# Fitting a nanobody to a greasy helix with charged edges

How do you cover an exposed hydrophobic patch while also satisfying the charges around it? That was the problem at this site on a DUF3783 domain-containing protein from Coprococcus, where leucine, phenylalanine and methionine side chains lay among basic residues on a helical surface flanked by loops.

Target sequence: MKRLMTVNLALEQKSAVQDICSDIGAECVDIQRKHYGMKVGSLCDTADISGCGDETGQTEDLSMDMLIFDGVSSKELDIFLERYKKTGLPAVRLKSVVTRSNREWTVQQLYSELAKEYLFYRMRGM

Starting nanobody: QVQLQESGGGLVQPGGSLRLSCAASGFTSGISVDSWVRQAPGEGREWVSAIMRSGSIAYYADSVKGRFTIARDNVKNTLYLLMDSLKSDDTAVYYCARFIDNSRTGKGTLIWGQGTQVTVSS

Numbering runs sequentially along each chain and follows no antibody scheme. All structures and outcomes here came from computation, with nothing measured at the bench. Each variant was compared with its parent, the best design at that point.

## 1. V33T/T109I

With V33T/T109I made, binding was predicted to be poorer. In the parent, CDR1 Val33 rested against target Leu119 and Met123, while CDR3 Thr109 only grazed target Met126. The variant could not be placed reliably. A hydroxyl may have been unwelcome on that hydrophobic surface, but the replacements were not tested separately.

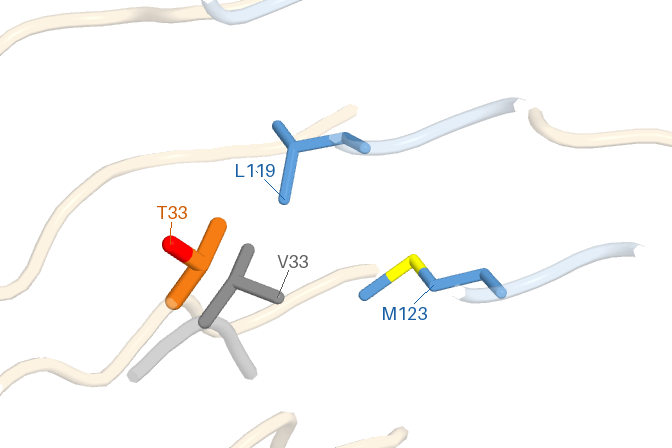
V33T beside target Leu119 and Met123, with the old side chain in gray, the new one in orange and target residues in blue. In every panel, a dashed line is a polar contact in that particular model; the text counts only contacts that most of the models share.

## 2. A50L

A50L was modelled as an affinity-neutral change. CDR2 Ala50 had brushed target Met123, and the longer leucine reached target Phe120. There was evidently room for it, but the added packing brought no clear advantage, so alanine stayed.

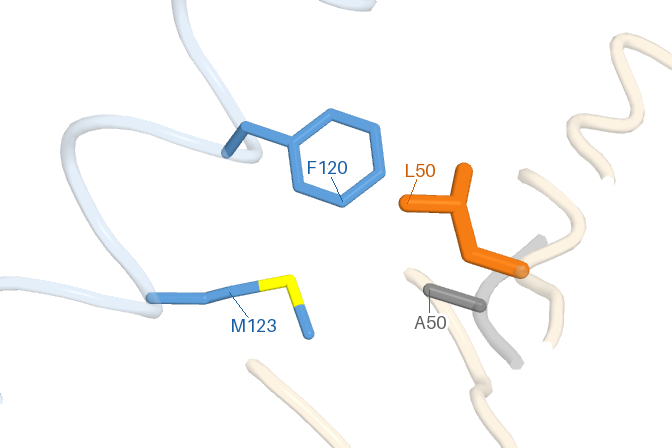
A50L with target Phe120 and Met123.

## 3. V33Y/S56I

With V33Y/S56I in place, the binder was predicted to underperform the parent. Binder Val33 had sat against target Leu119 and Met123, and CDR2 Ser56 lay at the fringe of target Glu60, Ser112 and Lys116. No dependable complex emerged. Tyrosine may have been too bulky, or isoleucine poorly suited to those polar neighbours.

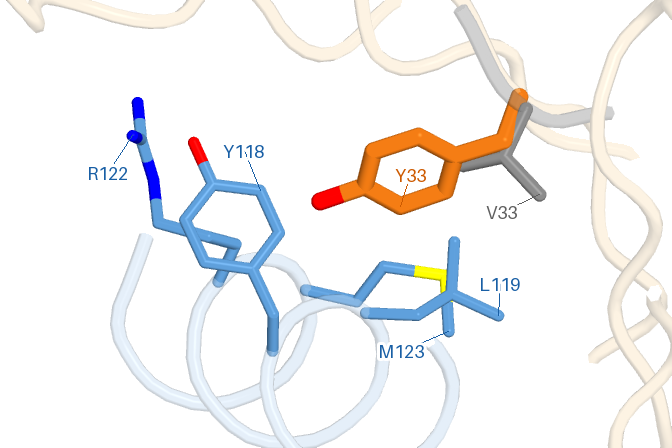
V33Y with target Tyr118, Leu119, Arg122 and Met123.

## 4. I31K

The computed affinity of I31K trailed that of the parent. CDR1 Ile31 had leaned on the target loop at Ser63 and Met64, and the variant's binding mode was uncertain. A plausible cost was putting a positive charge, which prefers water, where a neutral side chain had been packed.

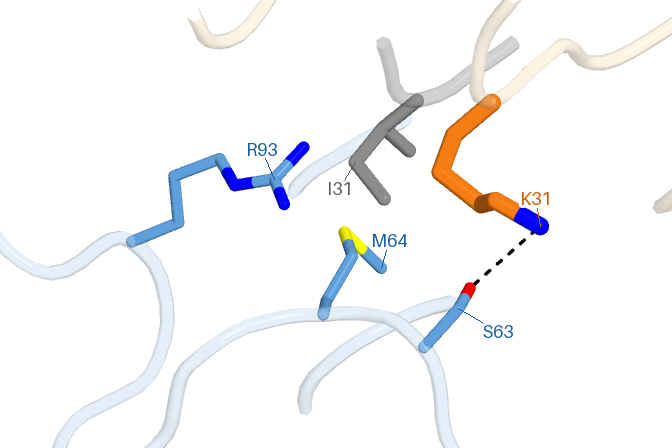
I31K with target Ser63, Met64 and Arg93.

## 5. S103V

Taken on its own, S103V appeared binding-neutral in the prediction. CDR3 Ser103 had made only glancing contact with target Pro90 and Arg93. Valine gained a backbone hydrogen bond to that arginine, an interaction that made no direct use of its hydrophobic side chain. It was not kept.

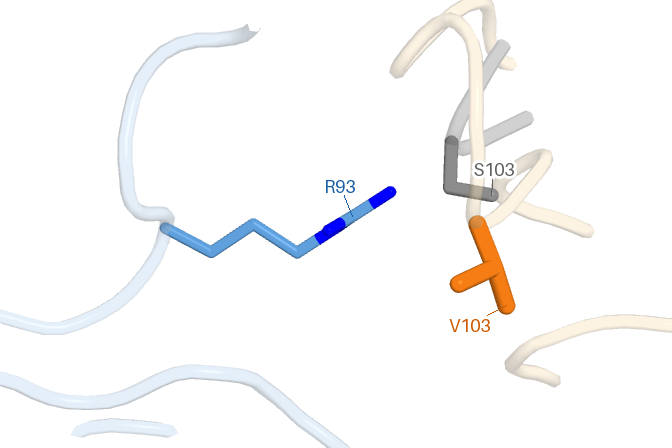
S103V near target Arg93, with the old binder superimposed on the new pose.

## 6. F99L/G108E

The F99L/G108E variant's predicted affinity was maintained. In CDR3, Leu99 covered target Leu119, Arg122, Met123 and Met126, as phenylalanine had. Binder Glu108, replacing a marginal glycine, hydrogen-bonded to target Tyr118 and formed a salt bridge with target Arg122, while binder Ser56 gained a hydrogen bond to target Lys116.

However, target Arg122 lost its salt bridge to binder Asp101 and its backbone hydrogen bond with binder Gly106. Gains and losses may have cancelled, and the parent stayed.

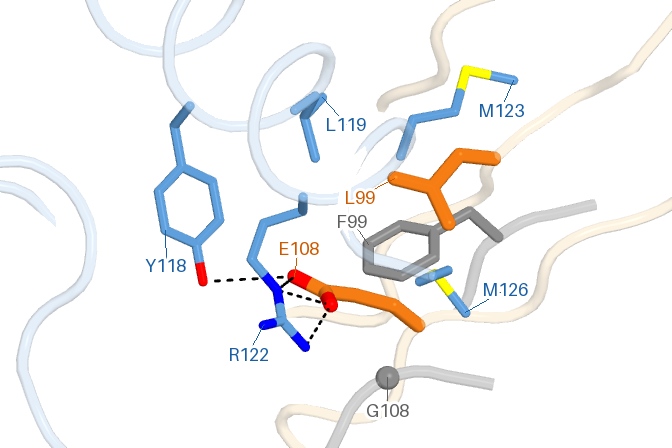
F99L/G108E with target Tyr118, Leu119, Arg122, Met123 and Met126.

## 7. I57F/R104F

Once I57F/R104F was made, binding was expected to be poorer. CDR2 Ile57 had scarcely reached target Lys116, and CDR3 Arg104 was similarly peripheral at target Pro90. The variant gave no trustworthy pose, and those slight contacts did not explain the loss.

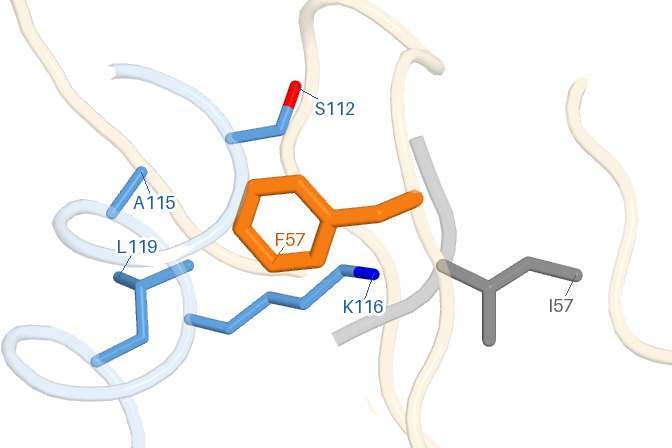
I57F overlaid on the parent's pose, with target Ser112, Ala115, Lys116 and Leu119.

## 8. A58W/K107D

A58W/K107D was computed to be affinity-neutral and was not retained. CDR2 position 58 still only skimmed target Lys116, as CDR3 position 107 did target Arg122, so neither the large ring nor the reversed charge found a firm partner. Elsewhere, binder Ile31 lost its packing against target Ser63, and binder Met52 against target Ala115.

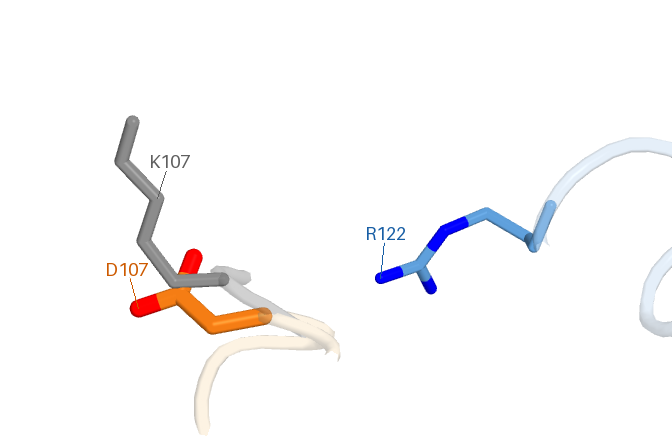
K107D beside target Arg122.

## 9. I31T

With I31T in place, the binder was predicted to match the parent. Threonine kept isoleucine's contact with target Met64 and traded target Ser63 for Leu119. Set beside the lysine result, this suggested that a compact, branched, uncharged residue was enough here. Isoleucine remained in the parent.

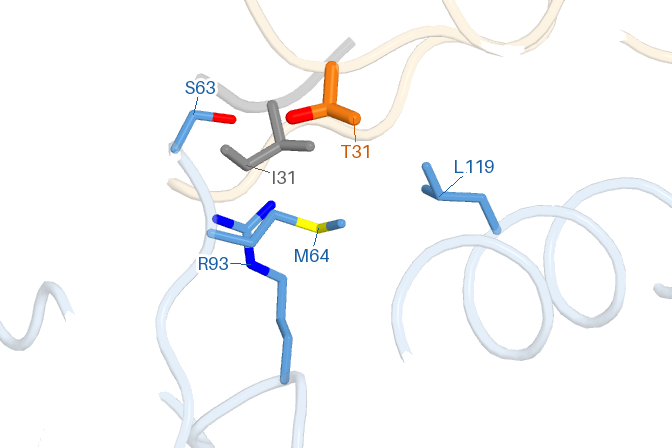
I31T with target Ser63, Met64, Arg93 and Leu119.

## 10. R104H

The modelled affinity of R104H roughly equalled the parent's. Binder Arg104 had only brushed target Pro90, and histidine made no persistent target contact. This CDR3 position seemed to contribute little directly, and the replacement was dropped.

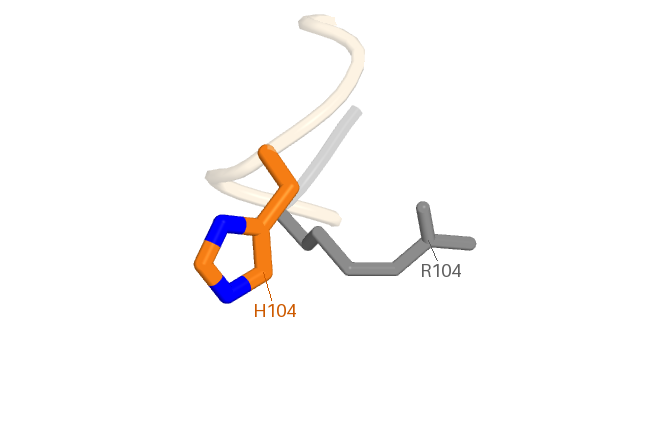
R104H, with the old binder superimposed on the new pose and no target residue near enough to draw.

## 11. I31V/S35F

Taken together, I31V/S35F was predicted to disfavor binding. Binder Ile31 had packed against target Ser63 and Met64, while Ser35, also in CDR1, just reached target Met123. The new complex was too uncertain to read. Since position 31 had tolerated the similarly sized threonine, crowding by phenylalanine was a reasonable suspicion, though untested alone.

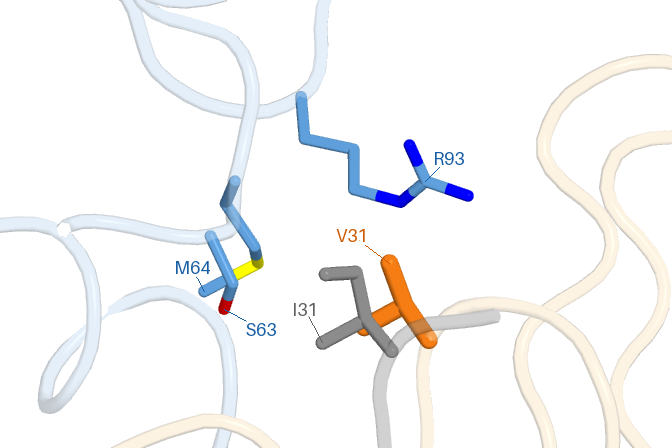
I31V with target Ser63, Met64 and Arg93.

## 12. G106R

The G106R variant's predicted affinity increased, making it the new parent. CDR3 Gly106 had offered only a backbone hydrogen bond to target Arg122. Arginine preserved that bond and reached into the target's loops, forming a salt bridge with Asp65, hydrogen-bonding to the Ala91 backbone and packing against Arg93.

Approaching target Arg93 brought like charges together, but the favorable interactions apparently outweighed that cost. Arginine suits such a spot because its long stem can pack while its tip donates hydrogen bonds.

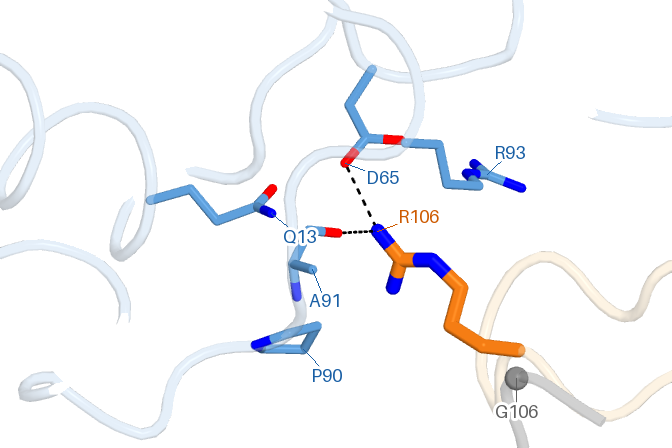
G106R with target Gln13, Asp65, Pro90, Ala91 and Arg93, the old binder superimposed on the new pose.

## 13. F99L

When F99L was made alone, binding was predicted to be poorer. Binder Phe99 had spanned target Leu119, Arg122, Met123 and Met126, and the leucine variant had no convincing placement. The broad ring probably covered this surface better. Glu108 may have compensated in variant 6, although that parent also lacked Arg106.

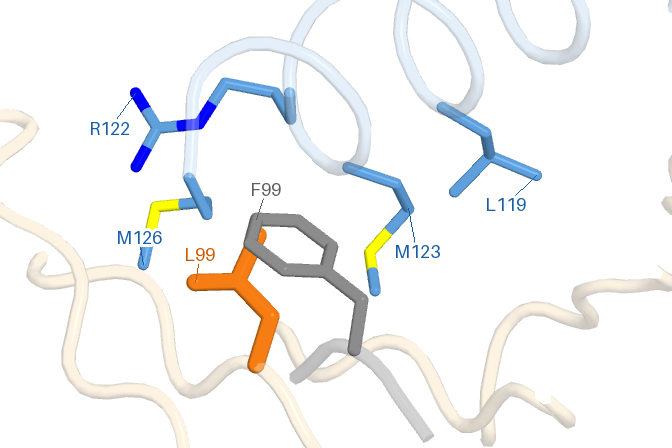
F99L with target Leu119, Arg122, Met123 and Met126.

## 14. I57V/L110T

I57V/L110T was modelled as affinity-neutral. Binder position 57 lost the backbone hydrogen bond to target Lys116 seen in this parent. CDR3 Leu110 had rested on target Met123 and Met126, whereas threonine merely grazed the latter. A new hydrogen bond from binder Ser103 to target Arg93 may have offset these losses. Neither replacement was carried forward.

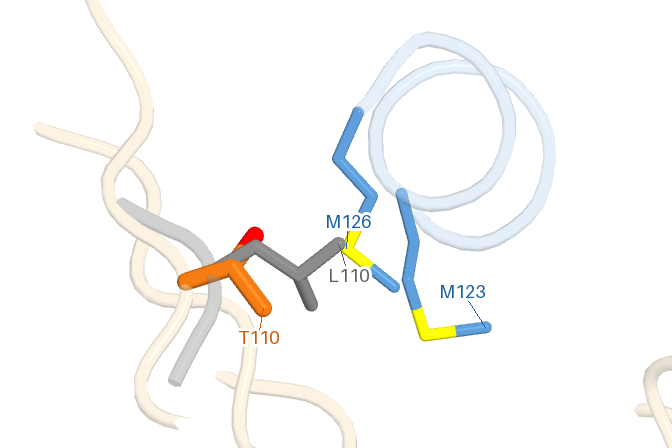
L110T with target Met123 and Met126.

## 15. V33L

With V33L in place, the binder was predicted to outbind the parent by a wide margin, and the replacement was kept. In this parent, binder Val33 packed only against target Met123. Leucine extended across target Leu119, Phe120 and Met123, although binder Asp101 lost its contact with Leu119.

The extra carbon and different branching probably filled the space over the hydrophobic patch. That fitted the poorer variants containing polar threonine or bulky tyrosine here, though each had carried a second replacement.

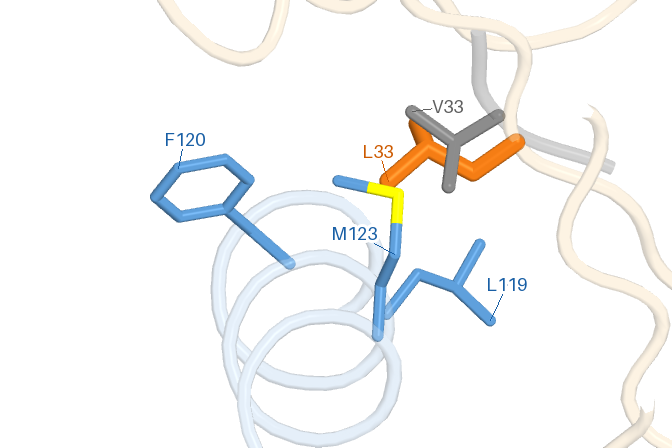
V33L with target Leu119, Phe120 and Met123.

## 16. I31V/D101E

The computed affinity of I31V/D101E exceeded the parent's, and both replacements were carried forward. Binder Val31 touched target Met64 and Leu119, as isoleucine had. Binder Glu101 retained aspartate's salt bridges to target Arg93 and Arg122 and its hydrogen bond to target Tyr118, while adding packing against that ring. Framework Trp47 lost contact with target Phe120.

The longer acid may have reached its partners more comfortably, but the gain could not be assigned to either replacement alone.

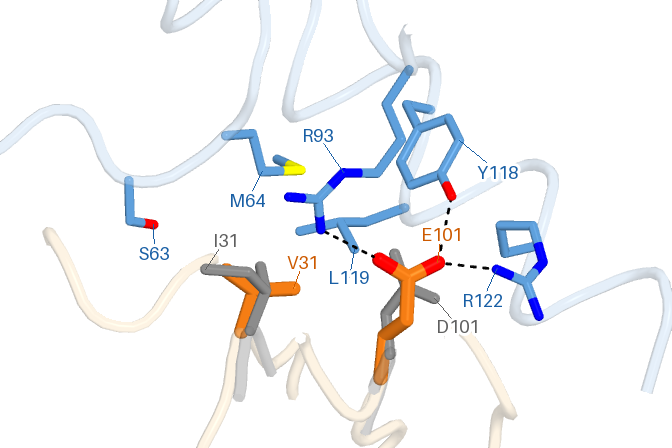
I31V/D101E with target Ser63, Met64, Arg93, Tyr118, Leu119 and Arg122.

## 17. A58T

On its own, A58T appeared to disfavor binding in the model. Both alanine and threonine at this CDR2 position packed against target Lys116, so the contacts offered no explanation. Size alone was unconvincing too, since an earlier parent had tolerated tryptophan here alongside K107D.

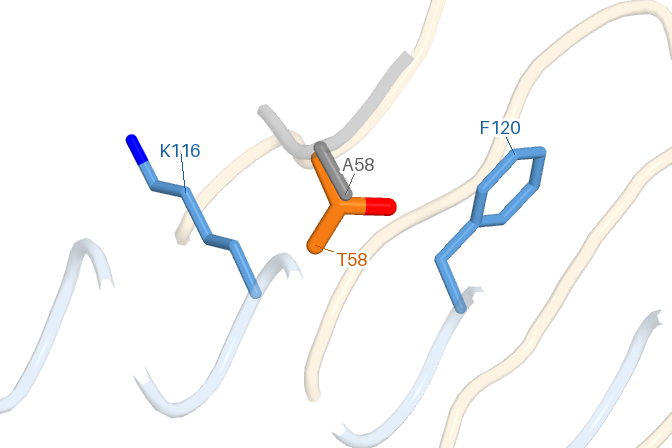
A58T with target Lys116 and Phe120.

## 18. I57D/E101I

The I57D/E101I variant's predicted affinity decreased sharply. Binder Ile101 packed against target Tyr118, Leu119 and Arg122 but gave up glutamate's salt bridges and hydrogen bond. Binder Asp57 lay against target Lys116 without the former backbone hydrogen bond, and brought its negative charge close to target Glu113.

Binder Ala58 also lost its packing on target Lys116, while binder Trp47 regained target Phe120. Lost charge pairing and new repulsion could both have contributed.

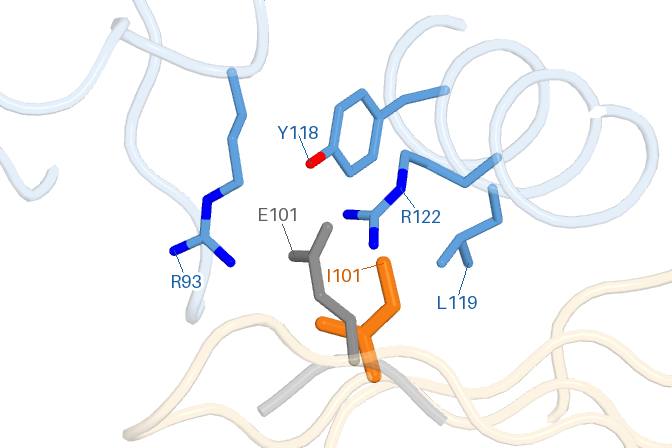
E101I with target Arg93, Tyr118, Leu119 and Arg122.

## What this target wants from a binder

The best design was variant 16, carrying I31V/V33L/D101E/G106R. It was predicted to bind far better than the start, with a confidently modelled interface.

Final sequence: QVQLQESGGGLVQPGGSLRLSCAASGFTSGVSLDSWVRQAPGEGREWVSAIMRSGSIAYYADSVKGRFTIARDNVKNTLYLLMDSLKSDDTAVYYCARFIENSRTRKGTLIWGQGTQVTVSS

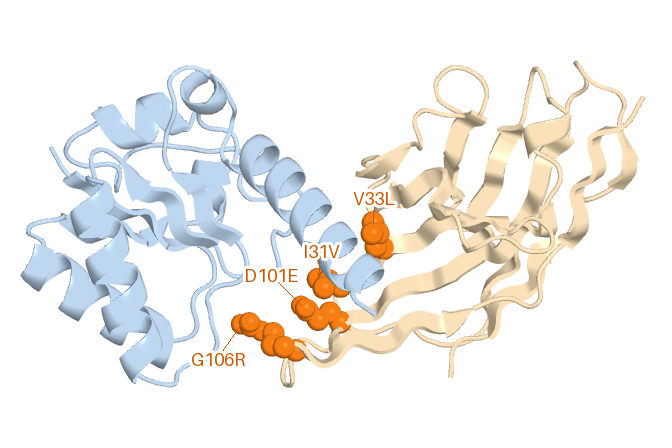
The final complex, with the target in pale blue, the binder in pale orange and side chains that differ from the start as orange spheres.

The predictions favored well-fitted hydrophobic cover for target Leu119, Phe120 and Met123. Leucine at binder position 33 gave the largest gain, and phenylalanine was preferred at 99. Binder Trp47, Tyr59 and Leu110 extended that cover, while a branched, uncharged residue suited position 31.

Around the patch, they favored charges with specific partners: an acid at binder position 101 between target Arg93 and Arg122, and arginine at 106 reaching target Asp65. In CDR2, Ser56 and Ile57 supplied hydrogen bonds to target Lys116.

They argued against lysine at binder position 31, threonine at 58 and an uncompensated leucine at 99. With less certainty, because the evidence came from paired replacements, they also disfavored polar or oversized residues at 33, a bulky ring at 35, an acid at 57 and a hydrophobic replacement for the acid at 101.